# Substitutions in a minibinder against a Desulfatiglans response regulator receiver domain

A loop proline, lying between two methionines, marks the site addressed here on a putative response regulator receiver domain protein from Desulfatiglans. A second loop and neighboring helices complete the surface, which a 94-residue minibinder meets with its helices 2 and 3. All structures and binding effects below are computational estimates that only experiments could confirm.

Target sequence: MGEHPSVKVLIVEKSAEISQTLKSILEKRGFDISMEPGAEKGLQLLKEGGVALAFAGSTEEGIPTLELMRKIVMQSPMTSLILISELGNEELHEKAEGYGILGNIRPQAPTDGLDELIDTFDNIHKTLRTRK

Starting binder sequence: HNPSKKEILERLLSGLQKIVADYISIKEEKLPELSKKDGLSAVKKLRKEIKQIKHFAQRYFFAIRQLIEEGEYDEALEYLEELFEFIDILLENQ

This is the structural model for those sequences.
Amino acid sequence: MGEHPSVKVLIVEKSAEISQTLKSILEKRGFDISMEPGAEKGLQLLKEGGVALAFAGSTEEGIPTLELMRKIVMQSPMTSLILISELGNEELHEKAEGYGILGNIRPQAPTDGLDELIDTFDNIHKTLRTRK
Amino acid sequence: HNPSKKEILERLLSGLQKIVADYISIKEEKLPELSKKDGLSAVKKLRKEIKQIKHFAQRYFFAIRQLIEEGEYDEALEYLEELFEFIDILLENQ
Repeated sequence: MGEHPSVKVLIVEKSAEISQTLKSILEKRGFDISMEPGAEKGLQLLKEGGVALAFAGSTEEGIPTLELMRKIVMQSPMTSLILISELGNEELHEKAEGYGILGNIRPQAPTDGLDELIDTFDNIHKTLRTRK
Repeated sequence: HNPSKKEILERLLSGLQKIVADYISIKEEKLPELSKKDGLSAVKKLRKEIKQIKHFAQRYFFAIRQLIEEGEYDEALEYLEELFEFIDILLENQ
């Protein structure tokens, strides 16, 4: 885990409780956080570029999380992606694994497993941003 | 027969898929020996590295394949170039 000033993270999640919990942890790690409860605005921010990591959960529009996942990957494949969903491991393997997401966190326990996922992101992002 | 833009992009994508698959296979071949010599912590670290490489490449493979199918060749090429850059970094760090 390293310092990441100005590394942009986008949280697309309608639950303010979940978004604020994630934001608090990510800010302590030095990330620059944007929170969007709506998918439309979240996707617009991704189109503008510069978002290195995104969380995709429930949205105001109510689109299925797997549909939001596909839209994010199409619009910004450079952006690492973590789902916020109740999907079980088998369903994630069947429906999400081929889209290259880093993993899933559960809405009821959003910090569970989060540090490991952020560490995975840090390894890829550090490699791509800094020359070895 | 001169290859179409679509055929060229498909060949480039297929080549990158093979390079990534070969790179991952080489790293996976080290897991049994690493487990014997350096234990669970070392294996977990290498598996994490493999996972992050797979995830990055898979996002690009999906997006590029979809853009080629949609006839959006300029955008597909842009993503291919980004994926090339990632692969160059991987190979440089071996």

Each candidate carries one binder substitution and is compared with the parent, the best design up to that point.

## Contacts with the target's loops

The first candidate carries Y79I in helix 3, where the tyrosine lies against target P77 and hydrogen bonds to the backbone of target M74 and Q75. The substitution is predicted to be severely damaging, and no reliable binding geometry emerges. Isoleucine is shorter and has no hydroxyl, so it probably can neither cover the proline nor reach the backbone beyond it.

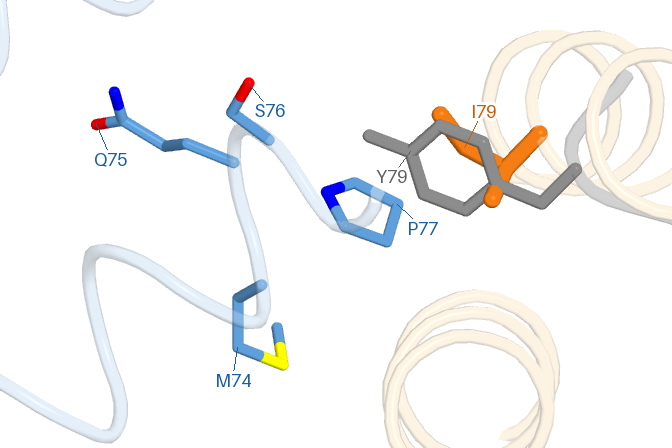
Binder substitution Y79I beside target M74, Q75, S76 and P77, with the old side chain in gray, the new one in orange and target residues in blue. Each close-up shows one of several predicted models, with close polar atoms joined by dashes; some don't hold up in repeat predictions, and the text doesn't count them.

R59K changes a helix 2 arginine that contacts target V73, P77 and G100 and hydrogen bonds to the backbone of target P77, T79 and G100. This candidate is predicted to bind far more weakly, and its placement is uncertain. Lysine keeps the charge, which suggests that what matters is arginine's flat guanidinium group, able to donate hydrogen bonds in several directions at once.

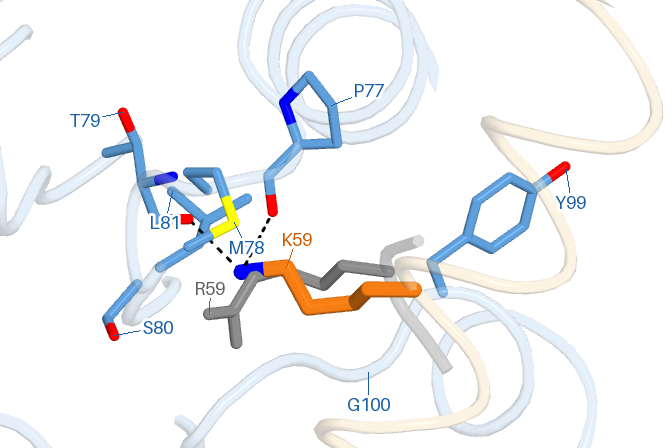
R59K with target P77, M78, T79, Y99 and G100.

R59W puts tryptophan in place of the same arginine, between the target's P77 and G100 loops. It underperforms greatly in silico, again without a dependable model of the complex. A rigid, mostly nonpolar ring is probably a poor partner for the backbone carbonyls of these loops.

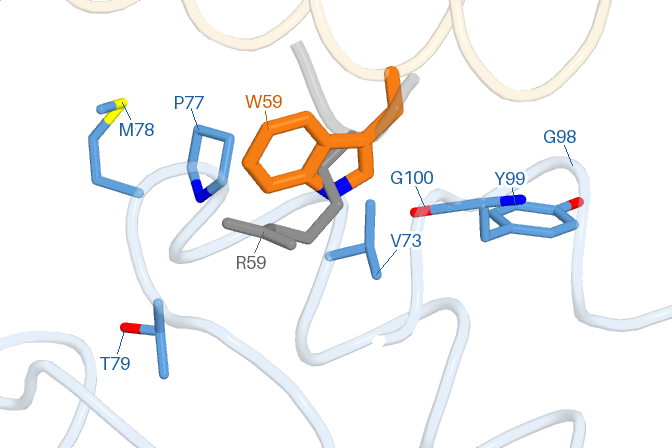
R59W with target V73, P77, T79, Y99 and G100.

Q58N shortens a helix 2 glutamine that rests against target G100. The candidate is inferior by the score. The asparagine only grazes target G98, although binder E92 gains a salt bridge with target R131. The shorter amide seems to lack the reach to stay against the glycine-rich loop.

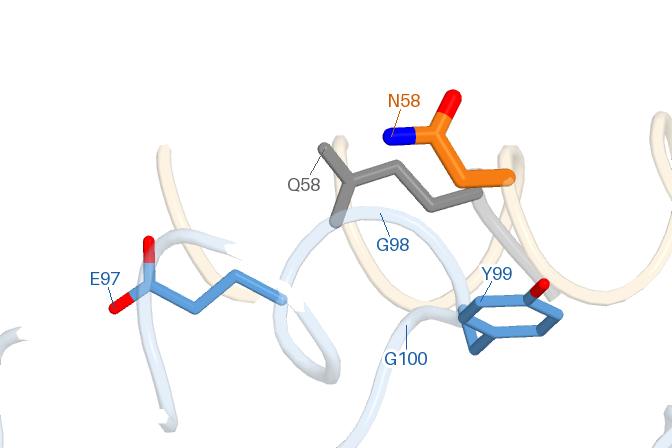
Q58N with target E97, G98, Y99 and G100.

## Aromatic residues and their neighbors

In helix 3, F86W enlarges a phenylalanine that touches target L128. The substitution is predicted to weaken binding sharply, and the binder can no longer be placed with confidence. Both rings are hydrophobic, so the likely difficulty is the size and shape of the indole.

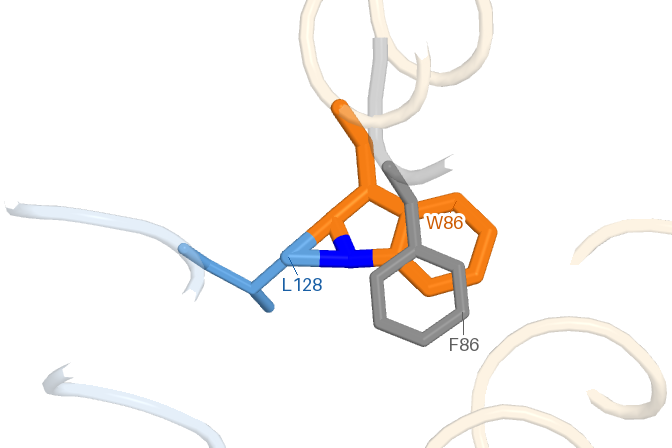
F86W with target L128.

F62Y adds a hydroxyl to a helix 2 ring that sits against target V73, M74 and Y99. It is predicted to be advantageous, and the candidate becomes the parent. The tyrosine keeps those contacts and extends to target R70, while binder Q58 gains contact with target G98. A somewhat larger aromatic side chain with a polar group may suit the border between this nonpolar patch and solvent.

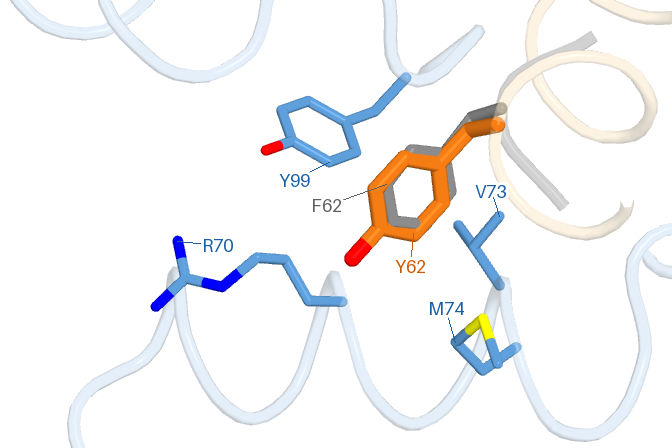
F62Y with target R70, V73, M74 and Y99.

N93Q lengthens an asparagine at the end of helix 3 that makes only marginal contact with target T127. It is predicted to be tolerated, with no clear gain, and is not retained. The glutamine brushes target T127 and R131, apparently too lightly to matter.

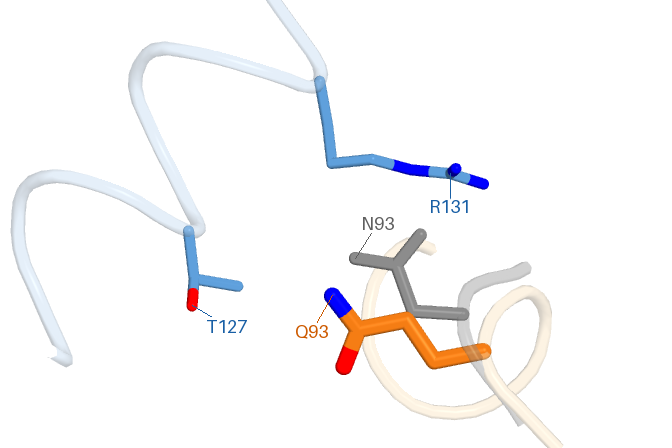
N93Q with target T127 and R131.

Y60F removes the hydroxyl from a helix 2 tyrosine that contacts target P77 and M78 and hydrogen bonds to the M78 backbone. The candidate is far inferior by the score. The ring keeps both neighbors and binder F56 gains contact with target M78, but the hydrogen bond is gone. The hydroxyl is the likely cause, although that bond is not present in every model that has the tyrosine.

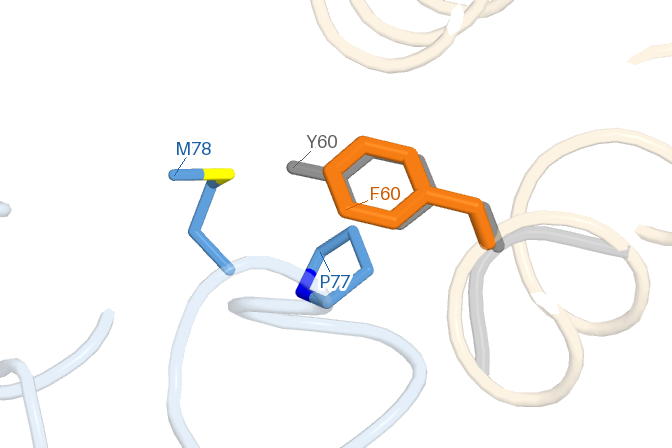
Y60F with target P77 and M78.

A63V replaces a helix 2 alanine whose methyl group meets target M74 and P77. The result is a large predicted weakening of binding, with no trustworthy arrangement of the two proteins. The helix probably approaches the target too closely here to admit a branched side chain.

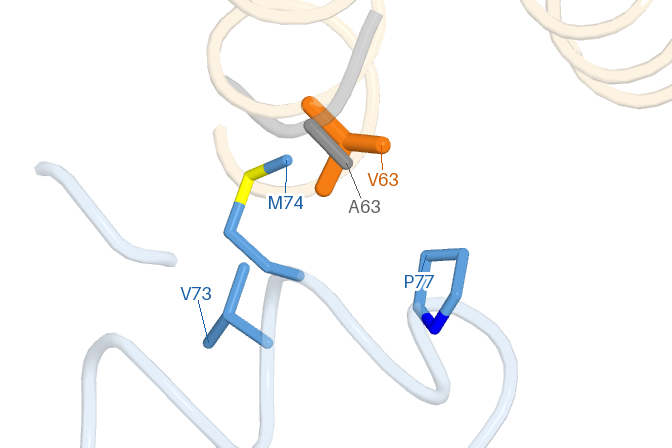
A63V with target V73, M74 and P77.

## Helix 2 along the target's C-terminal helix and adjacent loop

K48E reverses the charge of a lysine that touches target T120. This candidate is predicted to bind more weakly, even though the glutamate hydrogen bonds to T120 and binder F56 picks up target M78. Repulsion from the target's nearby E116 and D119 plausibly outweighs these additions.

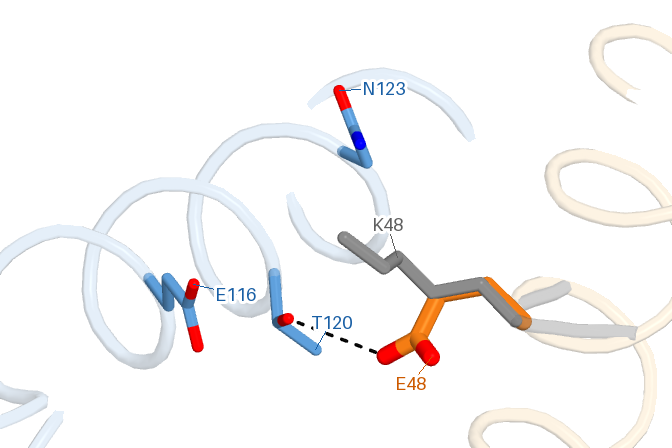
K48E with target E116, T120 and N123.

Q52G removes a side chain that contacts target T120 and I124 and hydrogen bonds to the T120 backbone. The candidate outperforms the parent in silico and replaces it. Glycine has only a faint contact with target I124, but binder K48 now forms a salt bridge with target E116, binder H55 reaches target L102, and binder F56 reaches target M78. Glycine usually destabilizes a helix, yet here the lost bulk may let helix 2 settle closer to the target.

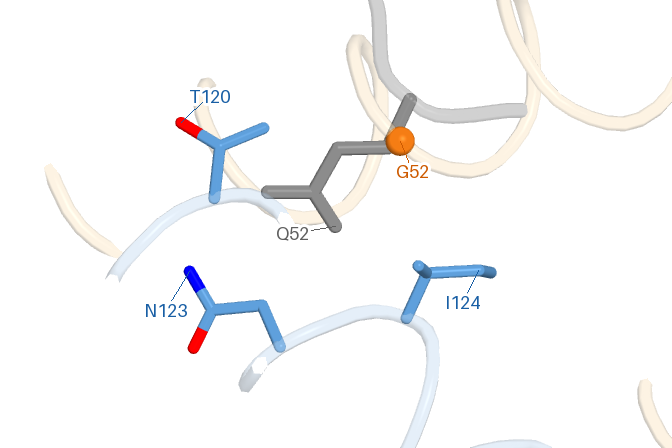
Q52G with target T120, N123 and I124.

F56A truncates a phenylalanine set among target M78, I124 and L128. It is predicted to be damaging. The alanine makes no persistent contact with the target, and a new contact between binder R59 and target T79 does not compensate. Removing the ring probably leaves this hydrophobic patch unfilled.

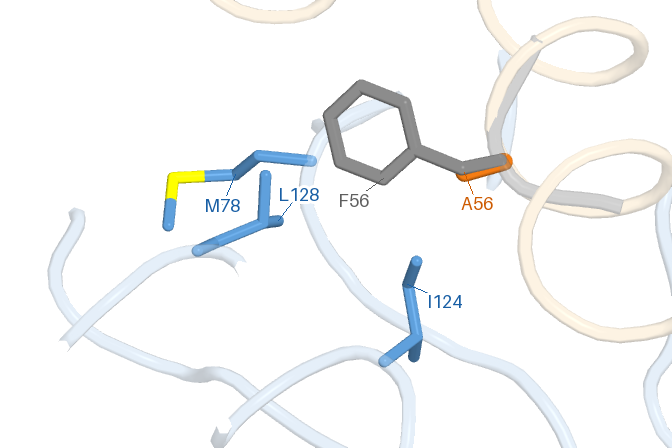
F56A with target M78, I124 and L128.

H55K exchanges a histidine that lies along target G100, I101 and L102. The substitution is predicted to strengthen binding and is carried forward, giving a Q52G/H55K/F62Y parent. Lysine touches the same residues, so the contacts do not explain the gain. Its flexibility, or a positive charge near backbone carbonyls, may contribute.

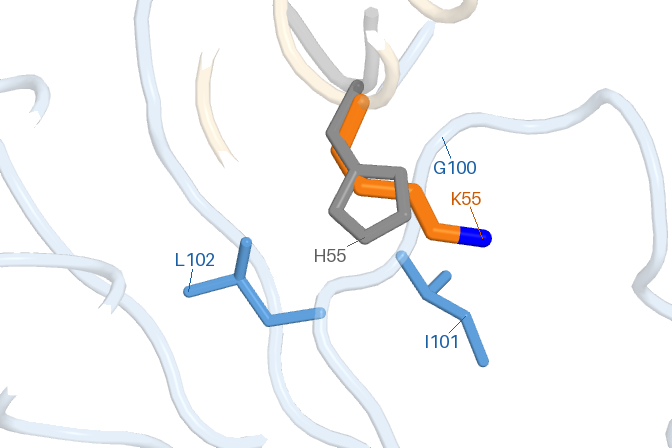
H55K with target G100, I101 and L102.

K51I replaces a lysine that touches target T120 and hydrogen bonds to the backbone of target L102. The candidate is about level by the score, and the parent stands. Isoleucine loses the hydrogen bond and scarcely reaches T120, suggesting that the lysine's contacts contribute little.

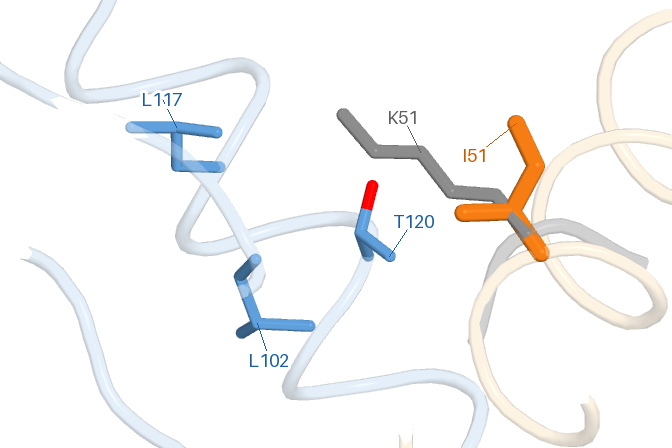
K51I with target L102, L117 and T120.

## Rim and center of the interface

On helix 3, E85I replaces a glutamate in slight contact with target R131. It is predicted to be tolerated without benefit and is not adopted. The isoleucine finds no lasting partner on the target, while binder Y60 shows its hydrogen bond to the target M78 backbone. Position 85 appears to be peripheral.

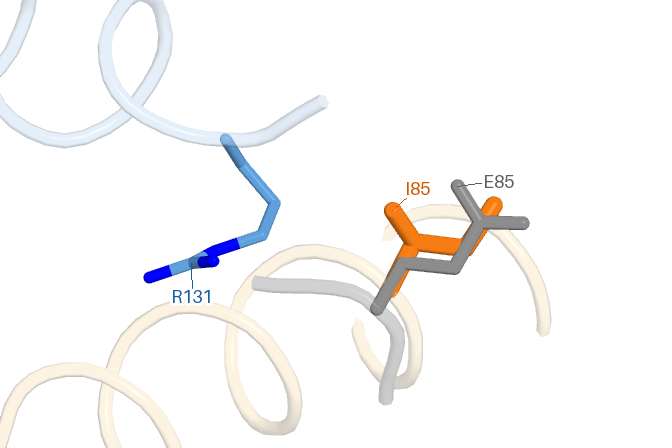
E85I with target R131.

R59S shortens the arginine that, in this parent, contacts target V73, P77, S80 and G100 and hydrogen bonds to the backbone of target P77, T79 and G100. The candidate underperforms by a wide margin in silico. Serine touches target P77 and hydrogen bonds to the target Y99 backbone, but the arginine's network disappears. Binder K48 also loses target D119, binder K51 its bond to target L102, and binder F86 its contact with target I124. As lysine and tryptophan fare poorly too, arginine's combination of reach and hydrogen bonding probably positions the whole binder.

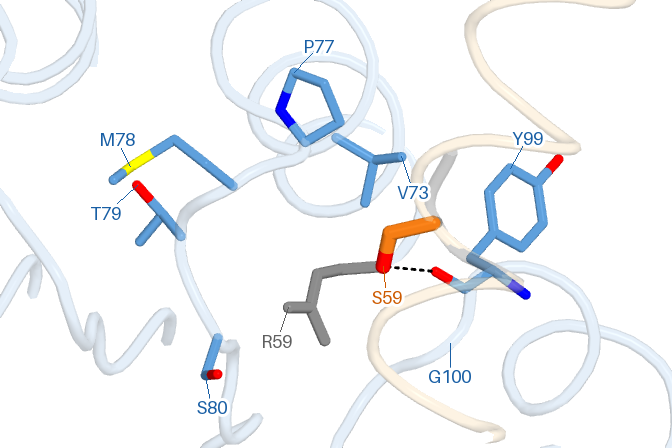
R59S with target V73, P77, T79, S80, Y99 and G100.

K51R offers another basic residue where lysine meets target T120 and the target L102 backbone. Predicted binding is essentially unchanged, so lysine stays. Arginine preserves the hydrogen bond but not the T120 contact. Together with the isoleucine result, this points to a permissive position.

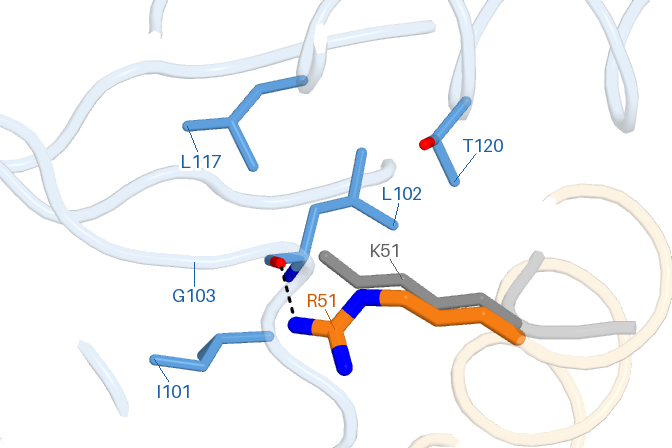
K51R with target I101, L102, L117 and T120.

A63I places isoleucine at the alanine facing target M74 and P77. It is predicted to be highly damaging and yields no credible bound arrangement. As with valine, the branched side chain probably holds the helix away from the target.

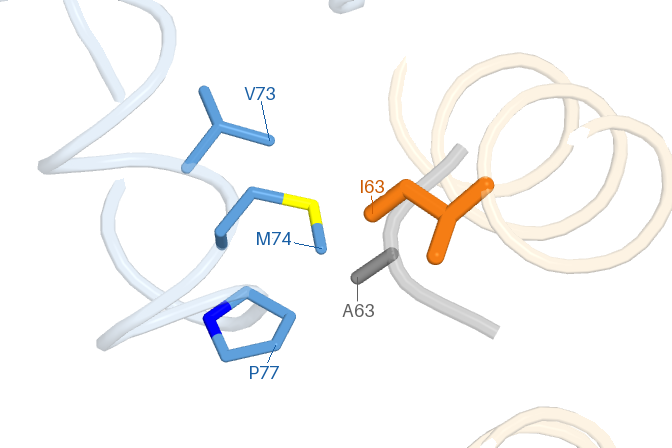
A63I with target V73, M74 and P77.

Y62W enlarges the tyrosine, which in this parent contacts target V73, M74 and Y99 but no longer R70. The candidate performs comparably in silico and is not retained. Tryptophan keeps those contacts and adds target R70. The position seems to have room for a larger ring, though reaching R70 brings no evident advantage by itself.

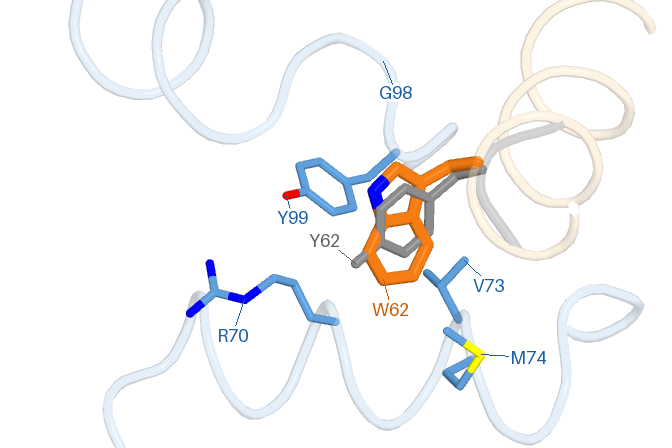
Y62W with target R70, V73, M74 and Y99.

## The complete interface

The best design is Q52G/H55K/F62Y. It is predicted to bind far more tightly than the starting binder, and its interface is modelled with confidence.

Final binder sequence: HNPSKKEILERLLSGLQKIVADYISIKEEKLPELSKKDGLSAVKKLRKEIKGIKKFAQRYFYAIRQLIEEGEYDEALEYLEELFEFIDILLENQ

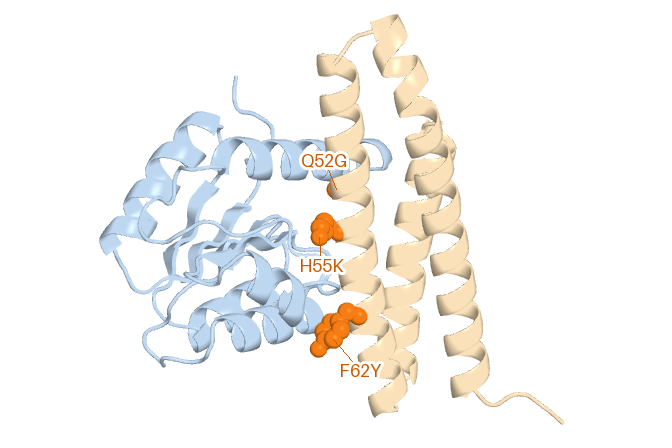
The final complex, with the target in pale blue, the binder in pale orange and the side chains that differ from the start as orange spheres.

The predictions favor a binder that covers the target's M74–P77–M78 surface while hydrogen bonding to the exposed backbone around it. Binder R59 bridges the target's loops, and Y79 and Y60 lie against the proline with hydroxyls available to the backbone. A63 appears to need its small size. Binder Q66 and L67 also touch target M74, but are untested.

Against target I124 and L128, the predictions favor phenylalanine at binder positions 56 and 86. They prefer tyrosine or tryptophan at 62, glycine over glutamine at 52, lysine over histidine at 55, and glutamine over asparagine at 58. Lysine suits position 48, where it pairs with target D119 in the final model. Positions 51, 85 and 93 are indifferent to the substitutions tried.

The changes to avoid, by these predictions, are replacing R59 even with lysine, losing the tyrosine at 60 or 79, adding branched bulk at 63, enlarging F86, truncating F56, and placing an acid at 48.